A phenylalanine on one of the target's helices is the landmark of this site, with several residues of the starting minibinder gathered around its ring. The target is an HTH (helix-turn-helix) domain-containing protein from Peptostreptococcaceae, possibly just one domain of it.

Target: MDEVKIDGDYIEKLLNRLVNDYRMDWKLLSNILGVEANKLKNYKKYQRELFKDFNNWVCWTNKALMLDFISSDSADFRLKAYLKLLVDEYGINPESIAKFSKVNKSDVIKILNGYTDEISTEIKYNISSCIIKLVDIVKS

Starting binder: SNKRLAKKLKKMFKKHGIKLTANDDDDEGDEPTITVPKDKRLLLFFLMKRARIIVQKQEEEEEEEEQ

Modelled complex:
Amino acid sequence: MDEVKIDGDYIEKLLNRLVNDYRMDWKLLSNILGVEANKLKNYKKYQRELFKDFNNWVCWTNKALMLDFISSDSADFRLKAYLKLLVDEYGINPESIAKFSKVNKSDVIKILNGYTDEISTEIKYNISSCIIKLVDIVKS
Amino acid sequence: SNKRLAKKLKKMFKKHGIKLTANDDDDEGDEPTITVPKDKRLLLFFLMKRARIIVQKQEEEEEEEEQ
């Protein structure tokens, strides 16, 4: 399987992409991540200092990586990824998701198996609105 | 705190085929690097968040017992 190496170069590129391509400004990004804007702009210069507080480094890089995730792939891929997370890692039954979403179990199963393009936009919307709250519940 | 979190993350990551190269010896000279399968990037986010919560809760409980 393809792997991604998340190192200082990756993080620097990610931060610049968020500002330049996704129209976040450095002040907004600083507030979201809890890191001074100057240190984000000049990440390679400050990365060693930022590593000294590893707990904080994990905290802000985790937020940055989620922003990366929402920017990087199709909506269908992200929907499948969230469903797999809820089912495979948190043990929520596909039938329960279907009942909460007011859709057929078979719709959820098709998305989990990668046949998301066979599912109508209305059904995907219903599932997505449901899993927003399920994800909120499990991520604590 | 930093050592405890790094150990927790390495343990959780190993179970899922994710690598963290942060040194256990508290050597701050090297950049942390994460190698993650492409289809597990969302899982990485949740593991990182979960590990911080677990470690933080453990440290809070130890502080309460000391007081």
């Amino acid at each position: 399987m393809d792997e991604v190496k998340i190192d200082g170069d990756y993080i620097e590129k990610l931060l610049n992409r968020l500002v330049n391509d996704y129209r976040m400004d450095w002040k907004l990004l600083s507030n979201i991540l809890g890191v001074e804007a100057n240190k984000l702009k000049n990440y390679k210069k400050y990365q060693r200092e930022l590593f000294k507080d590893f707990n904080n480094w994990v905290c802000w890089t985790n937020k940055a990586l989620m922003l990366d995730f929402i920017s990087s792939d199709s909506a269908d891929f992200r929907l499948k990824a969230y469903l797999k997370l809820l089912v495979d890692e948190y043990g929520i039954n596909p039938e329960s998701i279907a009942k909460f979403s007011k859709v057929n179990k078979s719709d959820v199963i098709k998305i989990l198996n990668g046949y998301t393009d066979e599912i109508s936009t209305e059904i995907k919307y219903n599932i997505s609105s449901c899993i927003i709250k399920l994800v909120d519940i499990v991520k604590s | 705190s930093n050592k405890r979190l790094a150990k927790k993350l390495k343990k959780m990551f190993k179970k899922h085929g994710i690598k963290l190269t942060a040194n256990d010896d508290d050597d701050e000279g090297d950049e942390p690097t994460i190698t993650v399968p492409k289809d597990k990037r969302l899982l990485l986010f949740f593991l990182m968040k979960r590990a911080r919560i677990i470690v933080q809760k453990q440290e809070e409980e130890e502080e309460e017992e000391e007081q």

That ring is the target's Phe54, and the binder's first helix lies against it. A binder strand pairs with the target's N-terminal strand, and a second helix runs past the target's Asn62, Met66 and Leu85. All structures and effects here are computed, not measured, with each outcome drawn from a comparison of predicted interfaces. Every mutant edits the best binder so far, called the parent sequence.

## Mutant 1

In the binder's second helix, Leu42 nestles among the target's Met66, Phe69, Ala81, Tyr82 and Leu85, Leu43 touches Glu89, and Phe45 meets Asn62 and Met66. What do L42M, L43E and F45W do?

Result: Predicted binding is unchanged. Met42 shifts toward the target's Phe77 and Lys84, and Glu43 finds no steady partner. Trp45 takes over much of Leu42's old site, which may compensate.

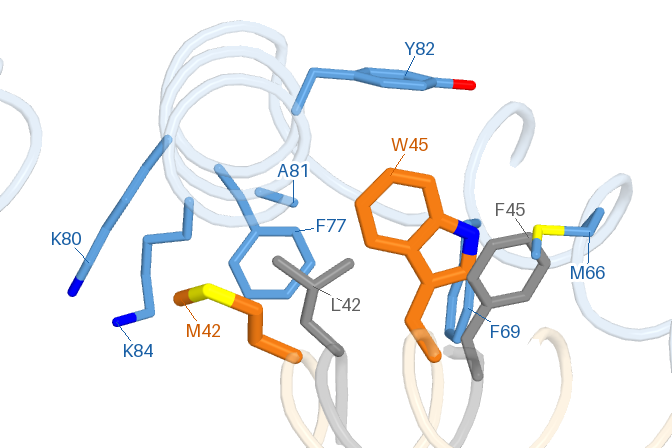
L42M and F45W near the target's Met66, Phe69 and Tyr82, with old side chains gray, new ones orange and target residues blue. Here and below, any dashes link polar atoms that lie close in one sampled model; the description keeps to bonds found in a majority of the models.

## Mutant 2

On the same helix, Arg41 bonds to the target's Ser72 and Asp73, while Arg50 hydrogen-bonds to Tyr90. How do R41N and R50Y fare?

Result: The mutant comes out far behind in the prediction, with no reliable placement on the target. Losing two long, charged side chains may be responsible, but their effects cannot be separated.

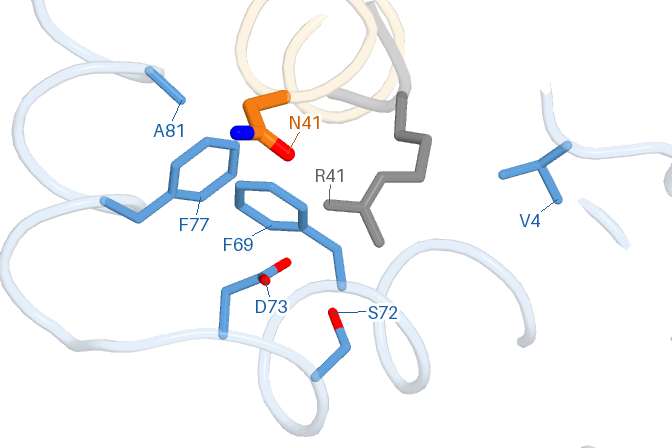
R41N, overlaid on the parent's pose, near the target's Ser72 and Asp73.

## Mutant 3

The binder's Asn2 hydrogen-bonds to the target backbone at Lys52, Phe54 and Asn55. In its loop, Ala22 has no steady partner and Glu28 grazes the target's Arg48. What follows from N2I, A22E and E28S?

Result: The edits are predicted to destabilize the complex. Ile2 touches Phe54 but cannot make those side-chain hydrogen bonds, Glu22 stays free, and Ser28 bonds to Arg48 through its backbone. The contacts single out no cause.

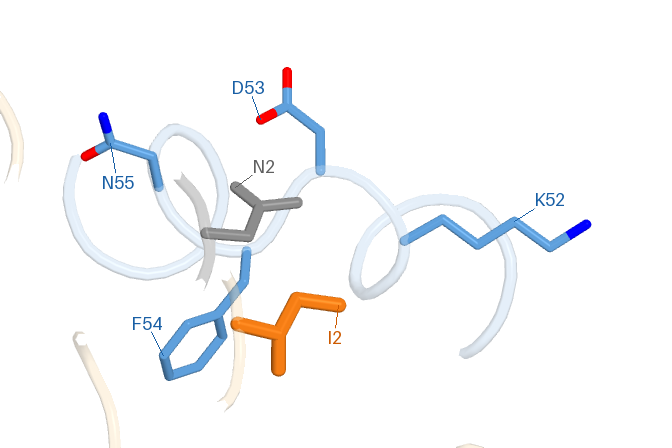
N2I beside the target's Lys52, Phe54 and Asn55.

## Mutant 4

Leu9, in the binder's first helix, rests on the target's Phe54 and Val58, and strand residue Ile34 pairs with the target's Ile6. What is the effect of L9D and I34L?

Result: There is a large predicted loss. Leu34 keeps the strand pairing, but Asp9 makes no lasting contact. A carboxylate suits this hydrophobic patch poorly, so L9D is the likelier cause.

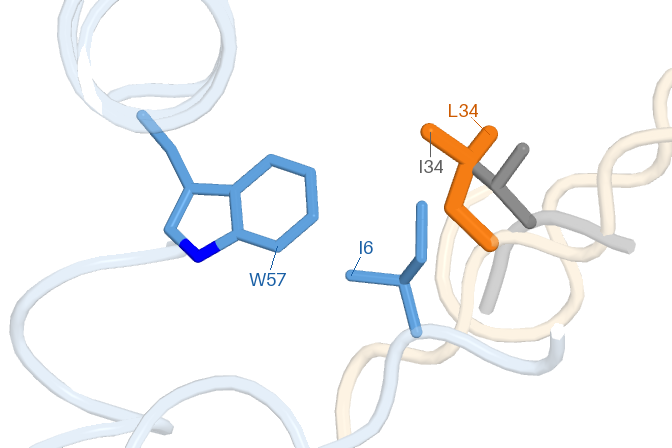
I34L with the target's Ile6 and Trp57.

## Mutant 5

The binder's Glu28 brushes the target's Arg48, Pro37 skims Asp2 and Glu3, and Arg50 bonds to Tyr90. What happens with E28Q, P37Y and R50F?

Result: Predicted binding is sharply reduced, and no dependable pose emerges. Both mutants with an aromatic ring replacing Arg50 behave this way, which implicates that position without isolating it.

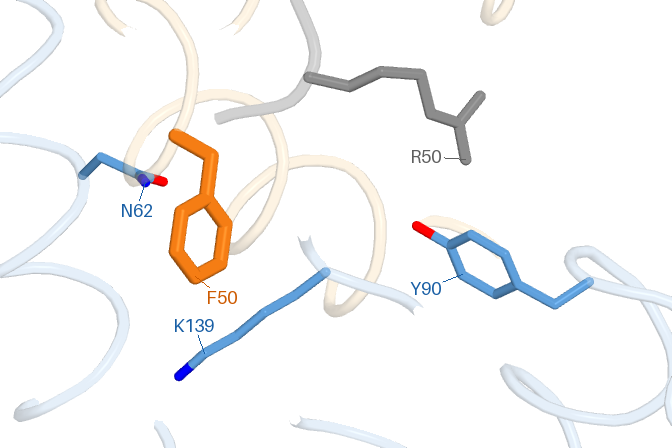
R50F, overlaid on the parent's pose, near the target's Tyr90 and Lys139.

## Mutant 6

The binder's Asn2 bonds to the target backbone around Phe54, Pro37 lies near Glu3, and Phe45 contacts Asn62 and Met66. Where do N2I, P37N and F45T leave the design?

Result: It is level with the parent sequence in the prediction. Ile2 again touches Phe54, Asn37 stays peripheral, and Thr45 meets the target's Leu65 and Met66. N2I alone therefore seems an unlikely explanation for mutant 3.

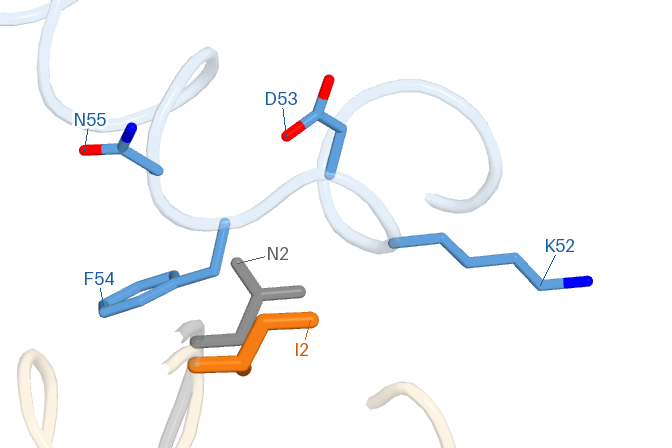
N2I next to the target's Asp53, Phe54 and Asn55.

## Mutant 7

The binder's Leu5 and Arg52 both contact the target's Asn55 and Val58. Leu5 also touches Phe54, while Arg52 reaches Cys59 and supplies hydrogen bonds to Asn55. How do L5Q and R52K compare?

Result: This pair comes out behind in the prediction. Gln5 trades its packing for a hydrogen bond to Asn55, and Lys52 retains only Cys59. The binder's Leu9 also leaves Val58, so thinner hydrophobic cover may be the cost.

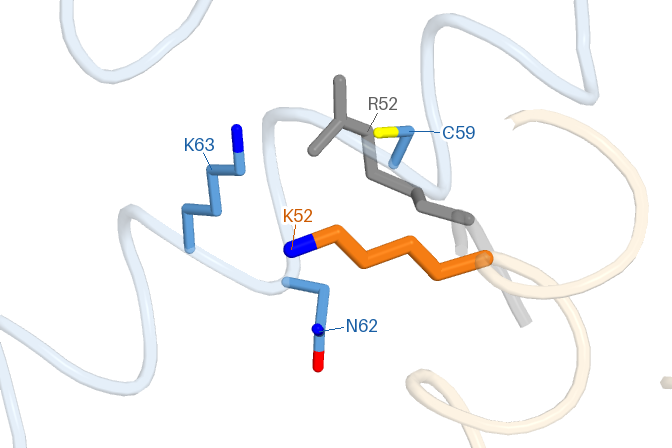
R52K near the target's Cys59, Asn62 and Lys63.

## Mutant 8

The binder's Phe46 spreads across the target's Tyr82, Leu85, Val135 and Lys139, while Asn2 bonds to the backbone near Phe54. What comes of N2R and F46V?

Result: Predicted binding holds steady, although Arg2 has no regular partner and Val46 only grazes the target's Leu85 and Tyr90. A new salt bridge from the binder's Asp30 to the target's Arg48 might offset this, but the contacts leave the tolerance largely unexplained.

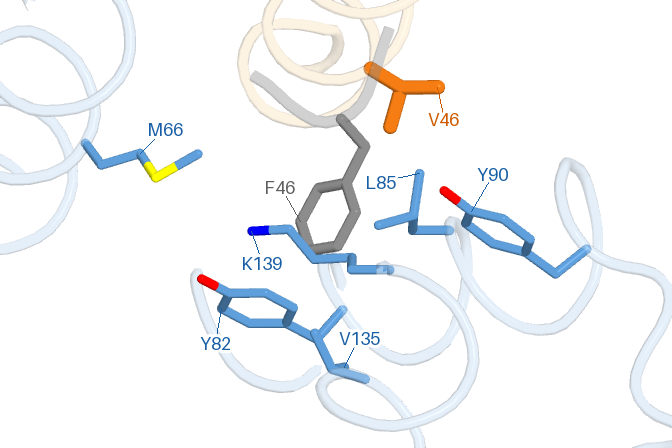
F46V among the target's Tyr82, Leu85, Tyr90 and Val135.

## Mutant 9

The binder's Leu44 lies just at the reach of the target's Ile6, Asn62 and Leu65, and Arg52 hydrogen-bonds to Asn55. What do L44N and R52L bring?

Result: They are predicted to destabilize the complex greatly. Leu52 touches the target's Asn55, Val58 and Cys59 without hydrogen bonding, and Asn44 has no steady contact. Those lost bonds could matter, as could a polar group in a hydrophobic spot.

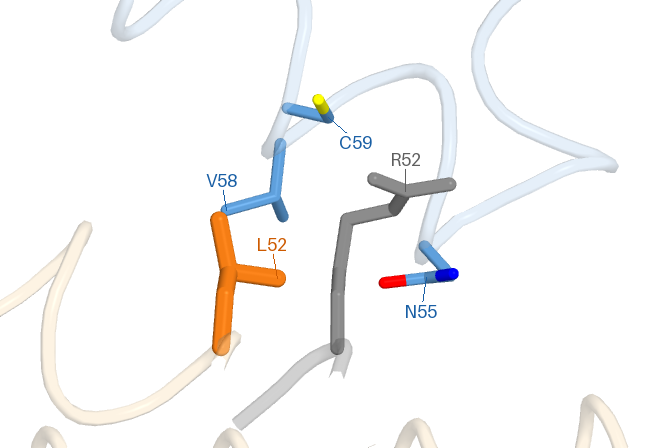
R52L against the target's Asn55, Val58 and Cys59.

## Mutant 10

The binder's Ala22 is unengaged, Glu31 contacts the target's Gly8 and Phe51 close to the like-charged Asp7, and Phe46 covers Tyr82 and Leu85. How does the complex respond to A22F, E31R and F46R?

Result: The prediction shows neither gain nor loss. Phe22 stays free, Arg31 lies along the target's Gln47, Phe51 and Trp57, and Arg46 touches Tyr90. Relief of charge repulsion may balance lost packing, and again the ring at binder position 46 appears optional.

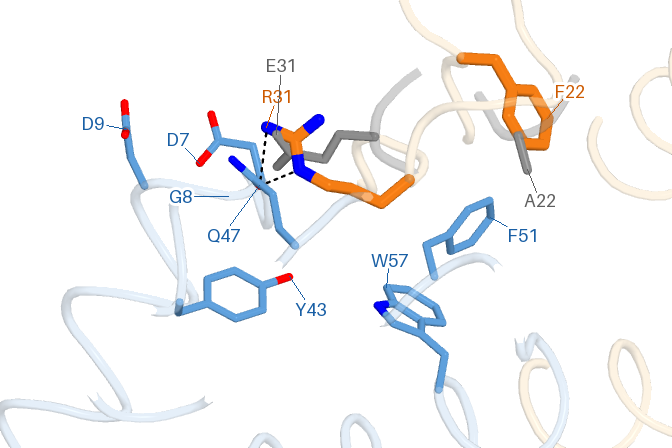
E31R and A22F, with the target's Asp7, Gln47, Phe51 and Trp57.

## Mutant 11

The binder's Ile34 pairs with the target's Ile6, Met48 rests on Val58 and Asn62, and Ile53 brushes Lys139. What do I34F, M48R and I53T change?

Result: Predicted binding stays about the same. Phe34 preserves the pairing, as a backbone interaction allows, and Thr53 loses a marginal contact. Arg48 of the binder touches the target's Trp57 and hydrogen-bonds to Thr61 and Asn62, plausibly replacing the methionine's contribution.

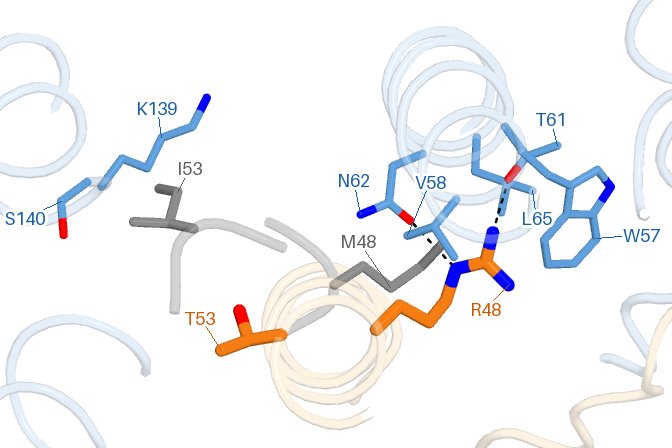
M48R and I53T, with the target's Trp57, Thr61, Asn62 and Lys139.

## Mutant 12

The binder's Glu28 grazes the target's Arg48, Glu31 meets Gly8 and Phe51, and Arg52 bonds to Asn55. What is the outcome of E28D, E31M and R52S?

Result: The mutant ties with the parent sequence in the prediction. Asp28 remains marginal, Met31 lies on the target's Gln47, Arg48 and Phe51, and Ser52 makes no steady contact. Unless Met31 compensates, the binder's Arg52 is dispensable, pointing toward L5Q and L44N in mutants 7 and 9.

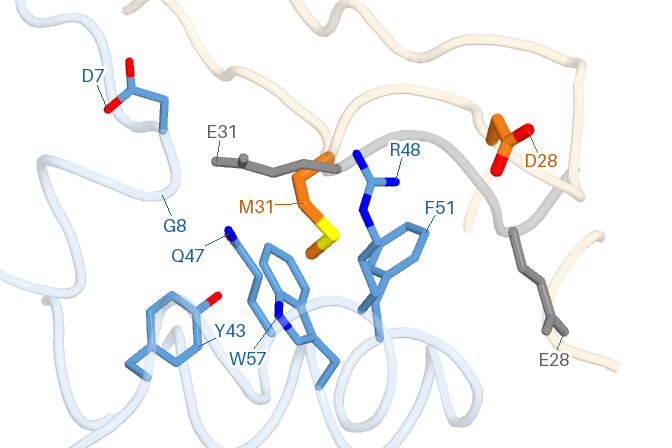
E31M and E28D near the target's Gln47, Arg48 and Phe51.

## Mutant 13

The binder's Leu42 sits in the target pocket lined by Met66, Phe69 and Leu85, while Leu44 skims Ile6 and Leu65. How do L42V and L44Y perform?

Result: The predicted loss is large. Val42 stays in the pocket but no longer reaches Met66, and Tyr44 presses against Ile6 and Leu65. An underfilled pocket, a crowding ring, or the poorer helix propensity of valine could each contribute.

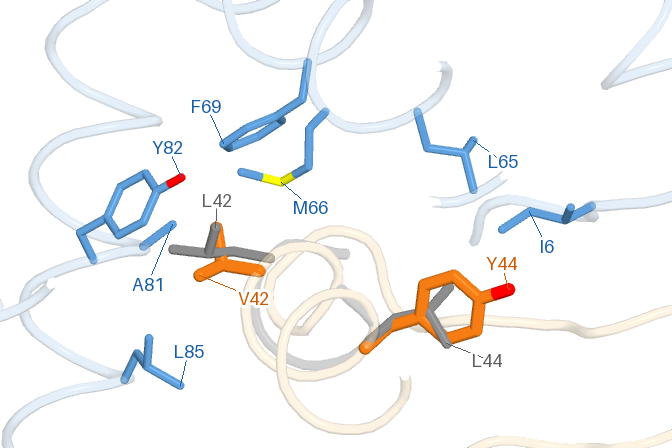
L42V and L44Y with the target's Ile6, Leu65, Met66 and Phe69.

## Mutant 14

The binder's Ile34 pairs with the target's Ile6, and Leu42 occupies the pocket by Phe69 and Leu85. What about I34F with L42K?

Result: The mutant falls far behind in the prediction and adopts no convincing pose. Since I34F was tolerated in mutant 11, the probable cause is a lysine's charge in a hydrophobic pocket.

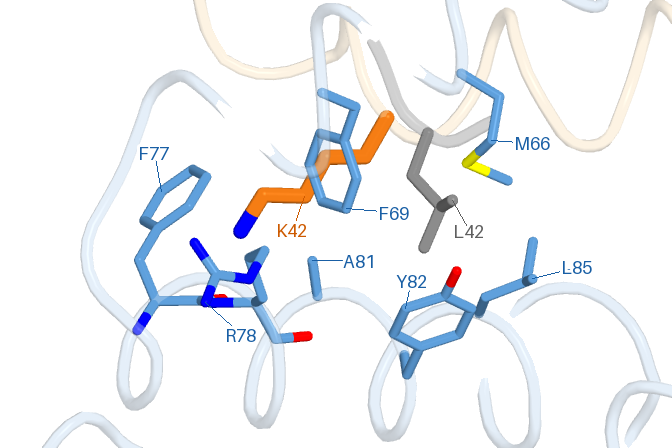
L42K, overlaid on the parent's pose, among the target's Met66, Phe69, Tyr82 and Leu85.

## Mutant 15

The binder's strand residue Thr35 touches the target's Glu3, and Phe45 contacts Asn62 and Met66. What results from T35I and F45L?

Result: Predicted binding is improved, and this mutant becomes the parent sequence. Ile35 still touches Glu3, and its branched side chain suits a strand. Leu45 keeps the backbone hydrogen bond to Asn62 and packs against the target's Leu65 and Met66. Leucine may fit there better than a ring or a short threonine, though neither edit is tested alone.

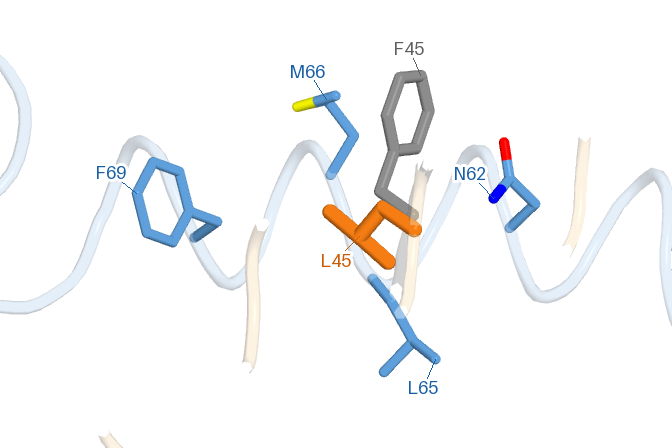
F45L beside the target's Asn62, Leu65 and Met66.

## Mutant 16

The binder's Leu9 rests on the target's Phe54 and Val58, Gly29 makes a backbone hydrogen bond to Arg48, and Asp30 grazes Phe51. How do L9M, G29P and D30Q turn out?

Result: The edits are predicted to stabilize the complex, and all three enter the parent sequence. Met9 keeps both hydrophobic contacts, Pro29 settles against the target's Phe51 and Lys52, and Gln30 remains peripheral. The binder's Ala22 now reaches Phe54. Proline may stiffen the loop while adding packing, but the credit belongs to the set.

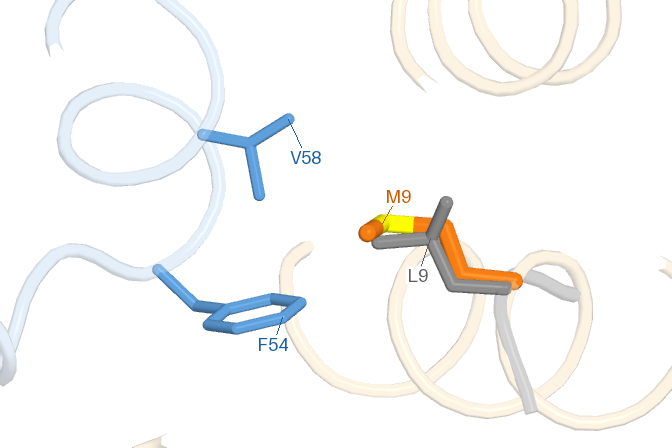
L9M against the target's Phe54 and Val58.

## Mutant 17

The binder's Ala6 touches the target's Phe54, Pro37 skims Asp2 and Glu3, and Arg41 forms a salt bridge with Asp73. What do A6V, P37K and R41F do?

Result: Predicted binding is unchanged, so the parent sequence stays. Val6 still touches Phe54, Lys37 remains marginal, and Phe41 lies on the target's Leu65, Asp68 and Phe69. The binder's Lys38 takes over the bridge to Asp73, which may make Arg41 replaceable.

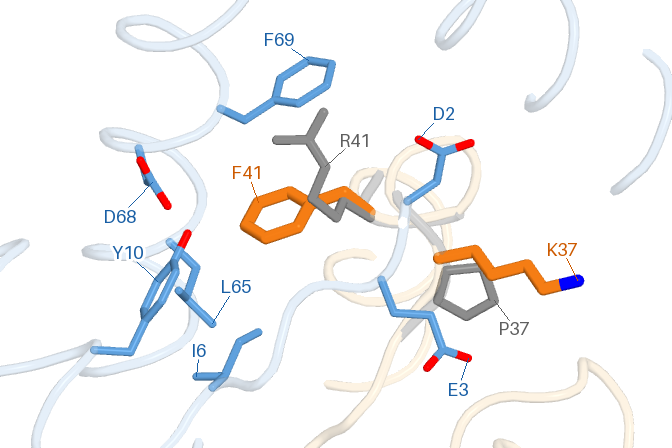
R41F and P37K, with the target's Glu3, Leu65, Asp68 and Phe69.

## What the target wants

The best design overall is mutant 16, which carries L9M, G29P, D30Q, T35I and F45L and comes out ahead of the start in the prediction.

Final binder: SNKRLAKKMKKMFKKHGIKLTANDDDDEPQEPTIIVPKDKRLLLLFLMKRARIIVQKQEEEEEEEEQ

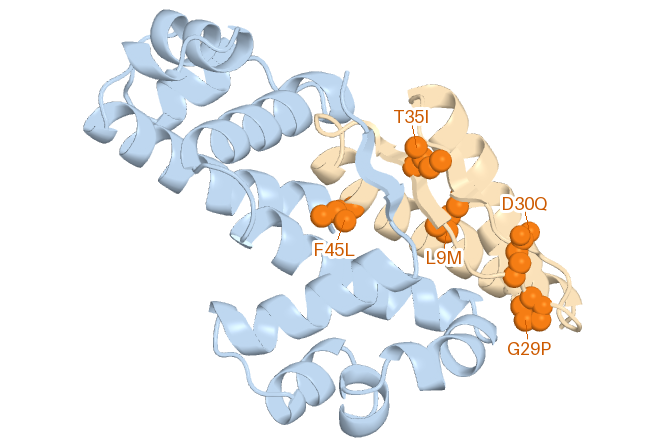
The final complex, with the target pale blue, the binder pale orange and side chains that differ from the start as orange spheres.

The predictions favor hydrophobic cover in two places, although every inference rests on combined edits. The target's Phe54 and Val58 suit leucine at binder position 5 and methionine or leucine at 9. The surface from the target's Leu65 to Leu85 suits leucines at binder positions 42 and 45. Alongside these, the best design pairs its strand with the target's through residues 34 and 36, carries isoleucine at 35, and sets a loop proline against the target's Phe51.

Binder positions 2, 31, 46, 48 and 52 each tolerate quite different side chains in at least one mutant. The predictions favor keeping the binder's Leu44 and Arg50, and avoiding polar or charged residues at 5, 9 and 44, valine or lysine at 42, and aromatic rings at 44 and 50.